# Minibinder design against UPF0102 protein LBMAG14_08060

The target is UPF0102 protein LBMAG14_08060 from an Actinomycetes bacterium.

Target sequence: MADYRRGLGDAGEEAAAQVYEAAGYEVIDRNWRNKTGEIDLILSKKNQLVFCEVKTRRSLAFGHPAEAVTREKQQRLKRLAMGWLDENSHERFSLRLDVAAVLAHRDGTFTVEIIEDIA

Starting binder: MKYIVASADSPEAAVERAREIARRMGFRNFDLEVRESEDGRRIVIRIEDDEGRVVTVLIFIRRR

In silico complex, binder last:
């Protein structure tokens, strides 16, 4: 079993996945990794592929998740996405890179903000 | 897009959970608009107060 620290991350990833699924996306891979890192969620809807990094923190209050999307984060996720594509099909897909900022609250709820198409 | 994600043991409990969440966020006078997913496993609740603030709560019904 994962320890309690991994449990928070897993719960945050599931919360984010559920938001995507409610929006019509299908989760096609989770926690894919290569030599350079890991992609938390890979999702599809129609011809759209979404590569999403999930960042989860605890919060004592309901507020907006604060998450800066740095150029470094963007470049890292892009490199990982290309790695996944090298191992998978040649289908024609439109690619999107997302960040899900998740706050885990004491009452067992999550605030999930999806920052789509990070540029 | 921003959601509050929660779980509940039943659809009835999901509605009450959403009301509790709204109160904790400081909503005073608000209405709920409830939709179930086609598979009955997810409840989407749109909460709008008298000032026009909107929050969407996505609630998963726990299975056994």
């Amino acid at each position: 079993m994962a320890d309690y620290r991994r449990g928070l991350g897993d719960a945050g990833e599931e919360a984010a996945a559920q938001v995507y699924e409610a929006a019509g996306y299908e989760v096609i891979d989770r926690n894919w990794r290569n030599k350079t890192g890991e992609i938390d969620l890979i999702l599809s809807k129609k011809n759209q592929l979404v590569f999403c990094e999930v960042k989860t923190r605890r919060s004592l209050a309901f507020g907006h998740p604060a998450e800066a999307v740095t150029r470094e984060k963007q470049q890292r996720l892009k490199r990982l996405a290309m790695g996944w594509l090298d191992e998978n099909s040649h289908e024609r897909f439109s690619l999107r890179l997302d960040v899900a900022a998740v706050l885990a609250h004491r009452d067992g709820t999550f605030t999930v903000e999806i920052i789509e198409d990070i540029a | 897009m921003k959601y509050i994600v929660a779980s509940a043991d039943s659809p009835e409990a999901a509605v009450e959970r959403a009301r509790e969440i709204a109160r904790r966020m400081g909503f005073r006078n608000f209405d709920l608009e409830v939709r179930e997913s086609e598979d009955g496993r997810r409840i989407v609740i749109r909460i709008e107060d008298d000032e026009g603030r909107v929050v969407t709560v996505l609630i998963f019904i726990r299975r056994r």

All structures and binding effects here are computational predictions, not experimental measurements.

## 1. M1S, I4T, A6V

The binding prediction for M1S, I4T and A6V is a loss. All three lie on the binder's first strand, which pairs with a target strand. In the template, the best design so far, Met1 rests against target Ile114, Ile4 against target Phe62 and Thr111, and Ala6 against target Thr109. The candidate cannot be placed reliably; losing two hydrophobic side chains may contribute.

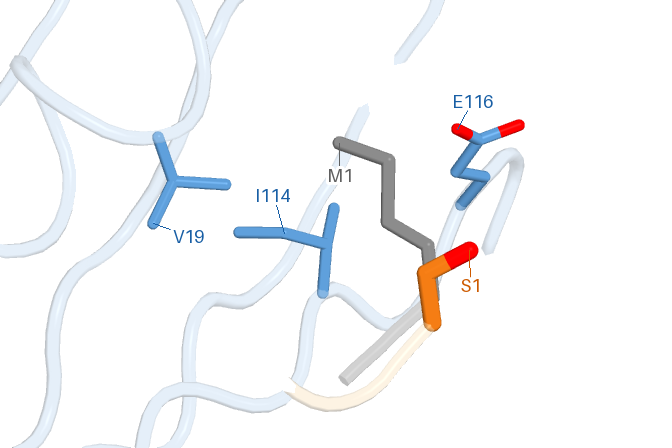
M1S near target Val19, Ile114 and Glu116, with the old side chain gray, the new one orange and target residues blue. Only one of the repeated predictions is pictured each time, with dashes for its possible hydrogen bonds; a bond that most other predictions lack is treated as absent in the text.

## 2. Y3R, R24Q, F60N

With Y3R, R24Q and F60N, predicted affinity is about unaltered. Binder Arg3 keeps tyrosine's contact with target Val19 and its backbone hydrogen bond to target Val112. On the fourth strand, Asn60 hydrogen-bonds to target Gln18 where phenylalanine leaned against it. In the helix, Gln24 gives up target Phe62 and the salt bridge to target Asp107, but binder Arg17 forms its own bridge, perhaps compensating.

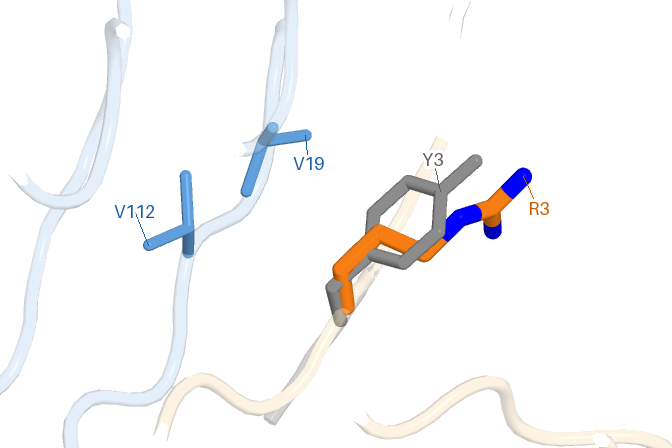
Y3R beside target Val19 and Val112.

## 3. A6L, R17Y, I21T

After A6L, R17Y and I21T, the binder is expected to lose much of its affinity, and its position is uncertain. In the template's helix, Arg17 hydrogen-bonds to the backbone of target Asp107, and Ile21 grazes target Phe62 and Thr109. Losing these contacts or crowding Thr109 with binder Leu6 could be responsible.

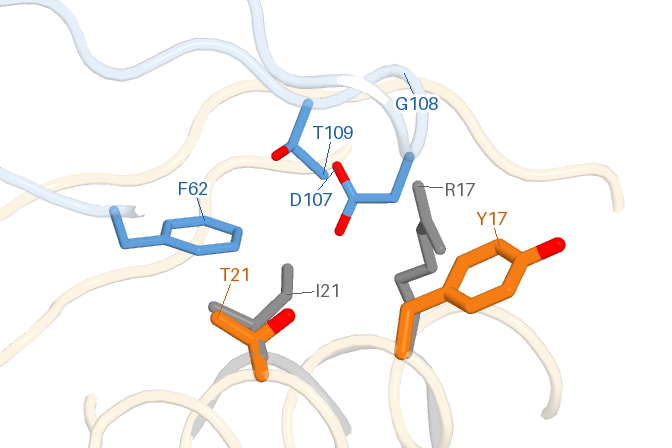
R17Y and I21T laid onto the template's pose, near target Phe62, Asp107, Gly108 and Thr109.

## 4. V55E

Bearing V55E, the binder is predicted to bind more strongly, and it becomes the template. Neither valine nor glutamate at this fourth-strand position touches the target consistently. Binder Val5 gains contact with target Val112, but any benefit is indirect and the contacts do not establish its cause.

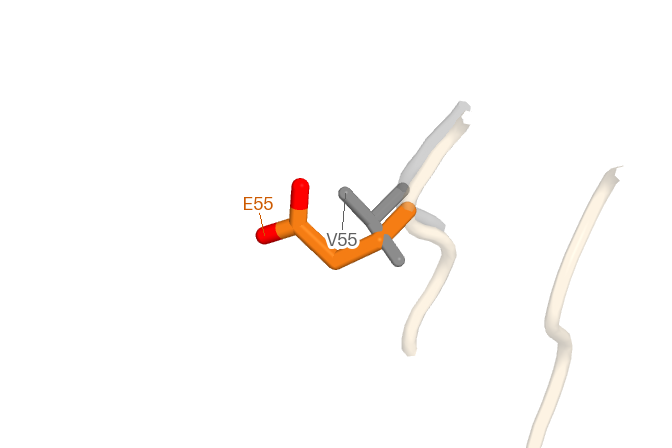
V55E, with no target residue close enough to draw.

## 5. K2A, I21L, R42L

The computed change in binding for K2A, I21L and R42L is a large decrease. Binder Ala2 meets target His64 and Glu113 instead of Thr111, and Leu21 adds target Phe62. On the third strand, Leu42 still touches target Ala22 but cannot reproduce arginine's hydrogen bond to target Gln18 or salt bridge to target Glu21. Binder Met1, Val5 and Leu58 also lose contacts. The missing polar interactions plausibly account for part of the drop.

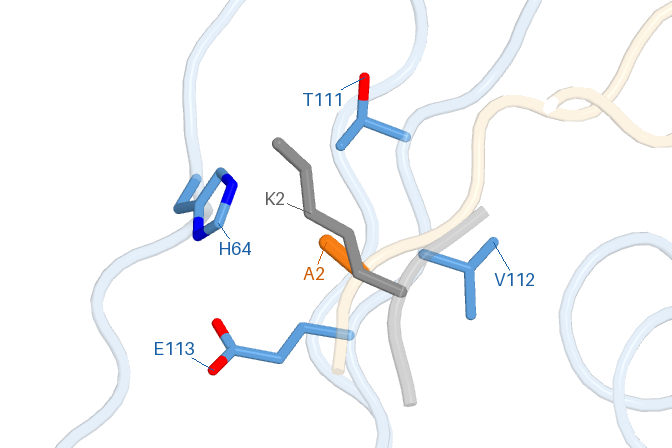
K2A among target His64, Thr111, Val112 and Glu113.

## 6. I4L, R42Q, L58M

Were the binder to take on I4L, R42Q and L58M, the predicted result would be a large loss of binding. No dependable pose emerges. Glutamine lacks the charge that pairs binder Arg42 with target Glu21. Binder Leu58 sits against Gln18, Val19 and Ala22 on the target helix, and flexible methionine may fit there less well.

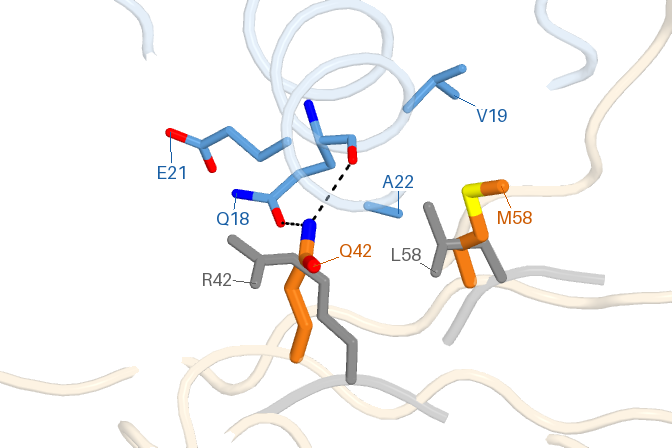
R42Q and L58M by target Gln18, Val19, Glu21 and Ala22.

## 7. M25L, F60V

The prediction for M25L and F60V is a gain in binding, and both carry forward. Binder Val60 keeps phenylalanine's contact with target Gln18, while Leu25 lacks methionine's steady contact with target Phe62 in this model. Binder Ile4 and Ile21 lose contacts too, so the interface does not explain the gain. Valine's preference for strands may help.

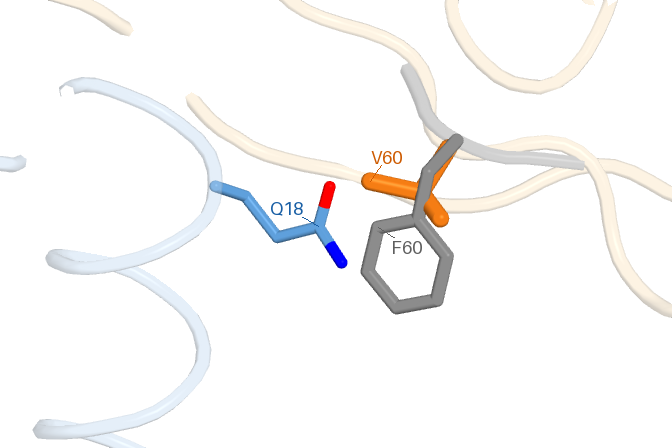
F60V next to target Gln18.

## 8. M1R, V5Y, V60A

With M1R, V5Y and V60A, modelled affinity is compromised. Binder Arg1 retains the backbone bond to target Ile114 but loses methionine's packing against target Tyr20, Ala23 and Ile114, a nonpolar patch that probably suits a charge poorly. Tyr5 trades target Val112 for Ala15, Gln18 and Phe110, while Ala60 scarcely reaches target Gln18.

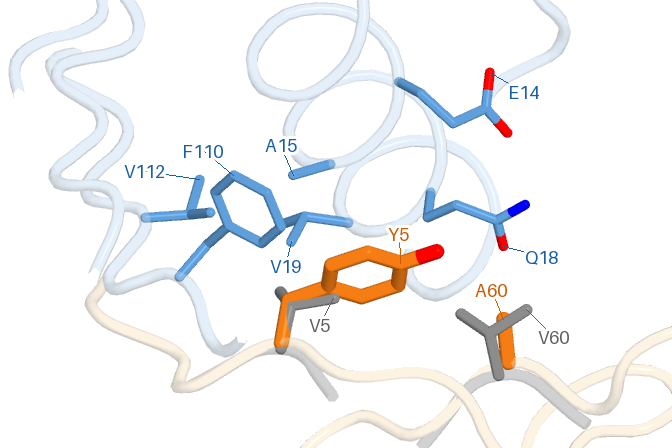
V5Y and V60A with target Glu14, Ala15, Gln18, Val19, Phe110 and Val112.

## 9. K2R, I43V, T56D

After K2R, I43V and T56D, the binder is expected to gain affinity, and all three enter the template. Binder Arg2 lies against target His64, whereas lysine lay against target Thr111. Positions 43 and 56, on the third and fourth strands, have no lasting target contact before or after. The histidine contact may help, but no replacement is tested alone.

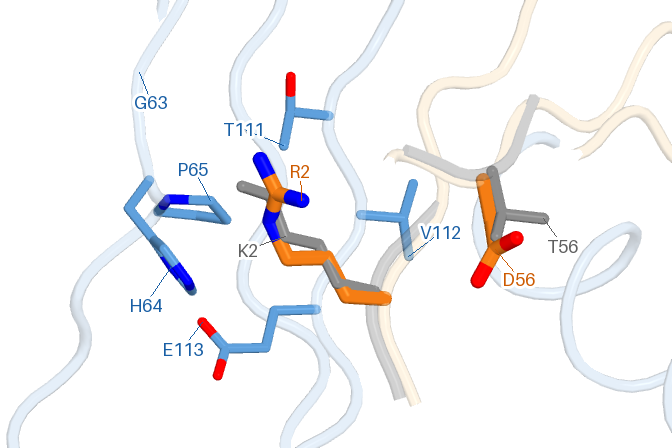
K2R and T56D, shown with target Gly63, His64, Pro65, Thr111, Val112 and Glu113.

## 10. R2T, I4Y, V60H

Bearing R2T, I4Y and V60H, the binder is predicted to bind far less strongly. Thr2 and His60 keep their respective contacts with target His64 and Gln18. Where isoleucine only brushed the target, Tyr4 presses against target Phe62 and Thr111 and hydrogen-bonds to His64. However, binder Met1 loses target Val19, Tyr20 and Ala23, suggesting that the strand's end sits differently.

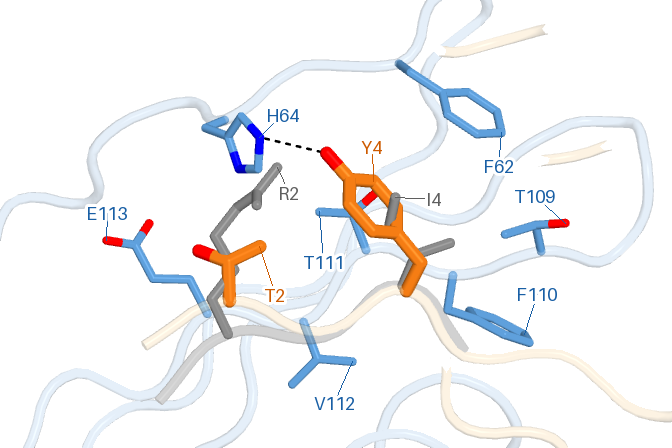
I4Y and R2T near target Phe62, His64 and the strand from Thr109 to Glu113.

## 11. A6V, V60A

The computed change in binding for A6V and V60A is a large decrease. Binder Val6 touches target Thr109 as alanine did, while Ala60 again has little contact with target Gln18. Position 6 may have no room for branching, position 60 may need more than a methyl group, or both.

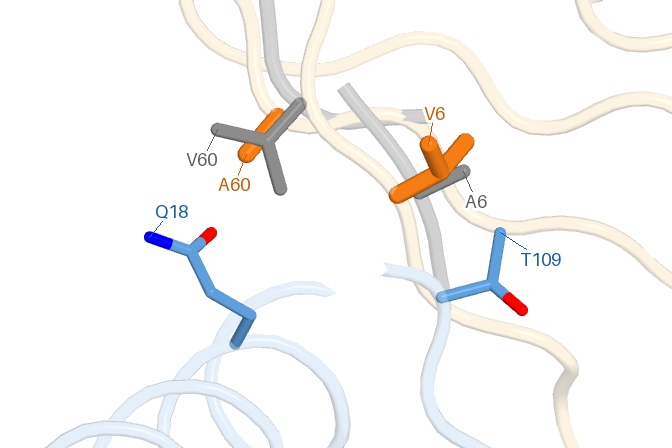
A6V and V60A with target Gln18 and Thr109.

## 12. Y3S, L25M

With Y3S and L25M, the expected result is a loss of binding. Binder Ser3 preserves the contacts with target Val19 and Val112, though serine offers less surface than tyrosine. Leu25 touches target Phe62 in the current template, and methionine does not hold that contact. Binder Val5 and Arg42 also lose some packing, so the cost may be spread out.

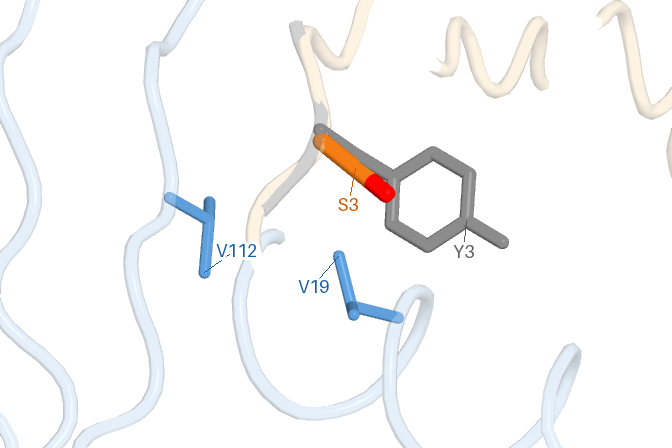
Y3S beside target Val19 and Val112.

## 13. Y3F, R24K, R42Y

The binding prediction for Y3F, R24K and R42Y is little change, so the template stays. Binder Phe3 keeps tyrosine's contacts, suggesting the hydroxyl is dispensable, and Lys24 preserves the salt bridge to target Asp107. Tyr42 lies along target Gln18, Glu21 and Ala22, with a hydrogen bond to Glu21 replacing arginine's salt bridge.

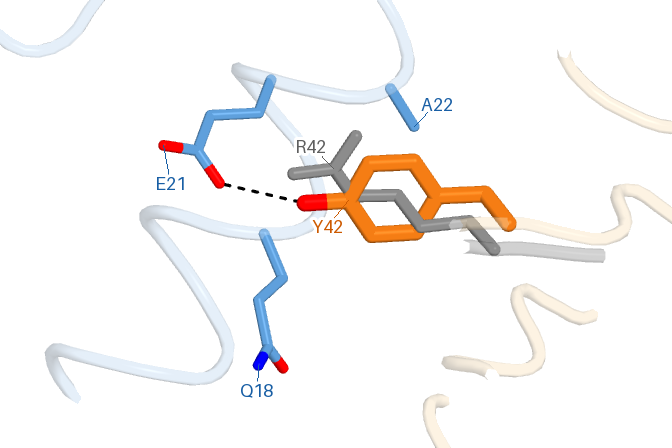
R42Y against target Gln18, Glu21 and Ala22.

## 14. I4L, R24K, R42Q

With I4L, R24K and R42Q, predicted affinity is about unaltered, and none is kept. Binder Leu4 settles against target Phe62, and Lys24 again pairs with target Asp107. Gln42 loses the bridge to target Glu21 but hydrogen-bonds to target Gln18, including its backbone. That I4L and R42Q are tolerated here points to L58M in candidate 6, although the templates differ.

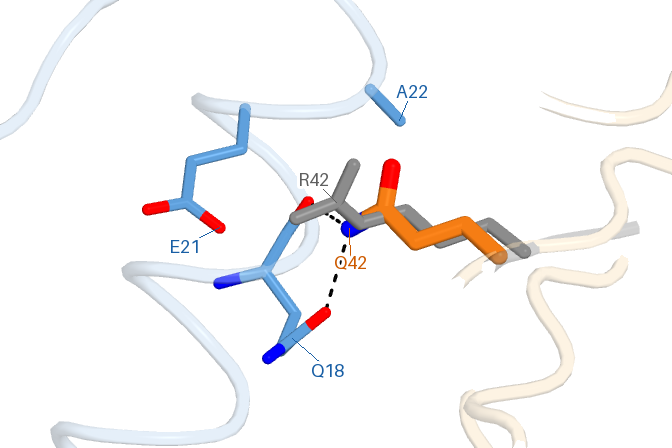
R42Q by target Gln18, Glu21 and Ala22.

## 15. R2W, I4H, A6L

After R2W, I4H and A6L, the binder is expected to show a large loss in affinity. Binder Trp2 extends beyond target His64 to Pro65 and Glu113, His4 meets target Phe62, and Leu6 stays against target Thr109. As in candidate 10, binder Met1 loses target Val19, Tyr20 and Ala23. The added bulk may be shifting the strand.

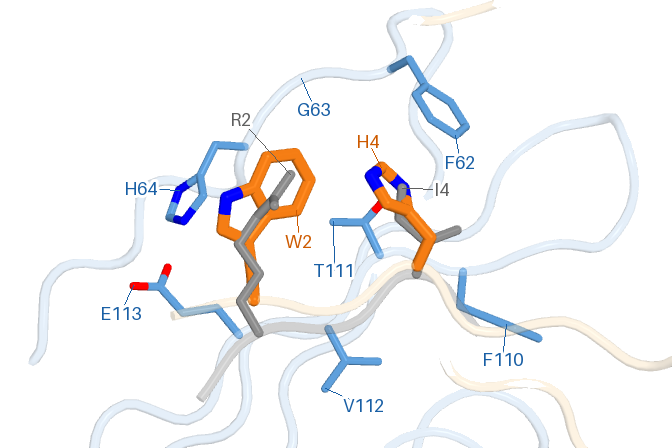
R2W and I4H near target Phe62, Gly63, His64 and the strand from Phe110 to Glu113.

## 16. Y3D, A6L

Bearing Y3D and A6L, the binder is predicted to bind far less strongly, and it finds no reliable placement. Aspartate favors strands poorly and would put a charge where binder Tyr3 covers hydrophobic target Val19. Leu6 may again be too large beside target Thr109.

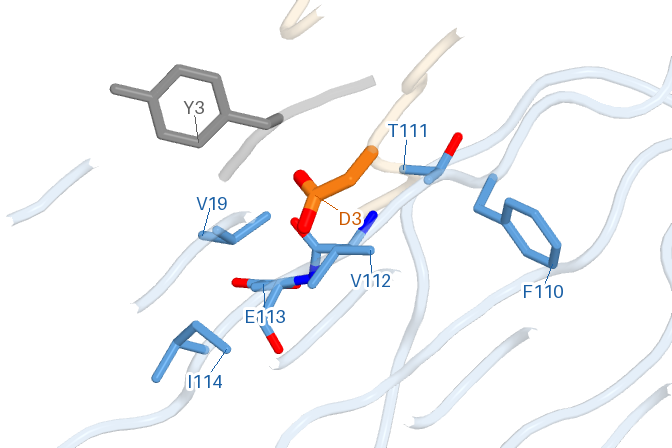
Y3D laid onto the template's pose, near target Val19 and the strand from Phe110 to Ile114.

## What the predictions favor

The best design is candidate 9, carrying K2R, M25L, I43V, V55E, T56D and F60V. It is predicted to bind far better than the starting binder, with a confidently modelled interface.

Final binder: MRYIVASADSPEAAVERAREIARRLGFRNFDLEVRESEDGRRVVIRIEDDEGRVEDVLIVIRRR

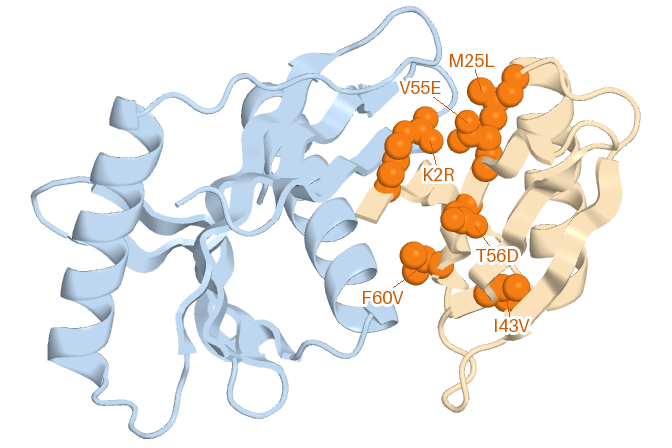
The final complex, with the target pale blue, the binder pale orange and the side chains that differ from the start as orange spheres.

The predictions favor a first strand whose residues 1, 3 and 5 pair through the backbone with target Ile114, Val112 and Phe110. Binder Met1 and Val5 supply hydrophobic packing, position 3 accepts tyrosine, phenylalanine or arginine over target Val19, and Arg2 meets target His64. Position 4 suits isoleucine or leucine, and position 6 appears to need alanine's small size.

Along the target helix, the models favor binder Leu58, Val60 and a hydrogen-bonding residue at position 42: arginine, tyrosine or glutamine. Binder Arg17 and arginine or lysine at position 24 engage target Asp107, while Leu25 meets target Phe62. Off the interface, Glu55 gives the only predicted gain traceable to a single replacement.

The replacements to avoid, judged only in combinations, are polar residues at binder position 1, serine or aspartate at 3, rings at 4, larger side chains at 6, leucine at 42, methionine at 58 and alanine at 60.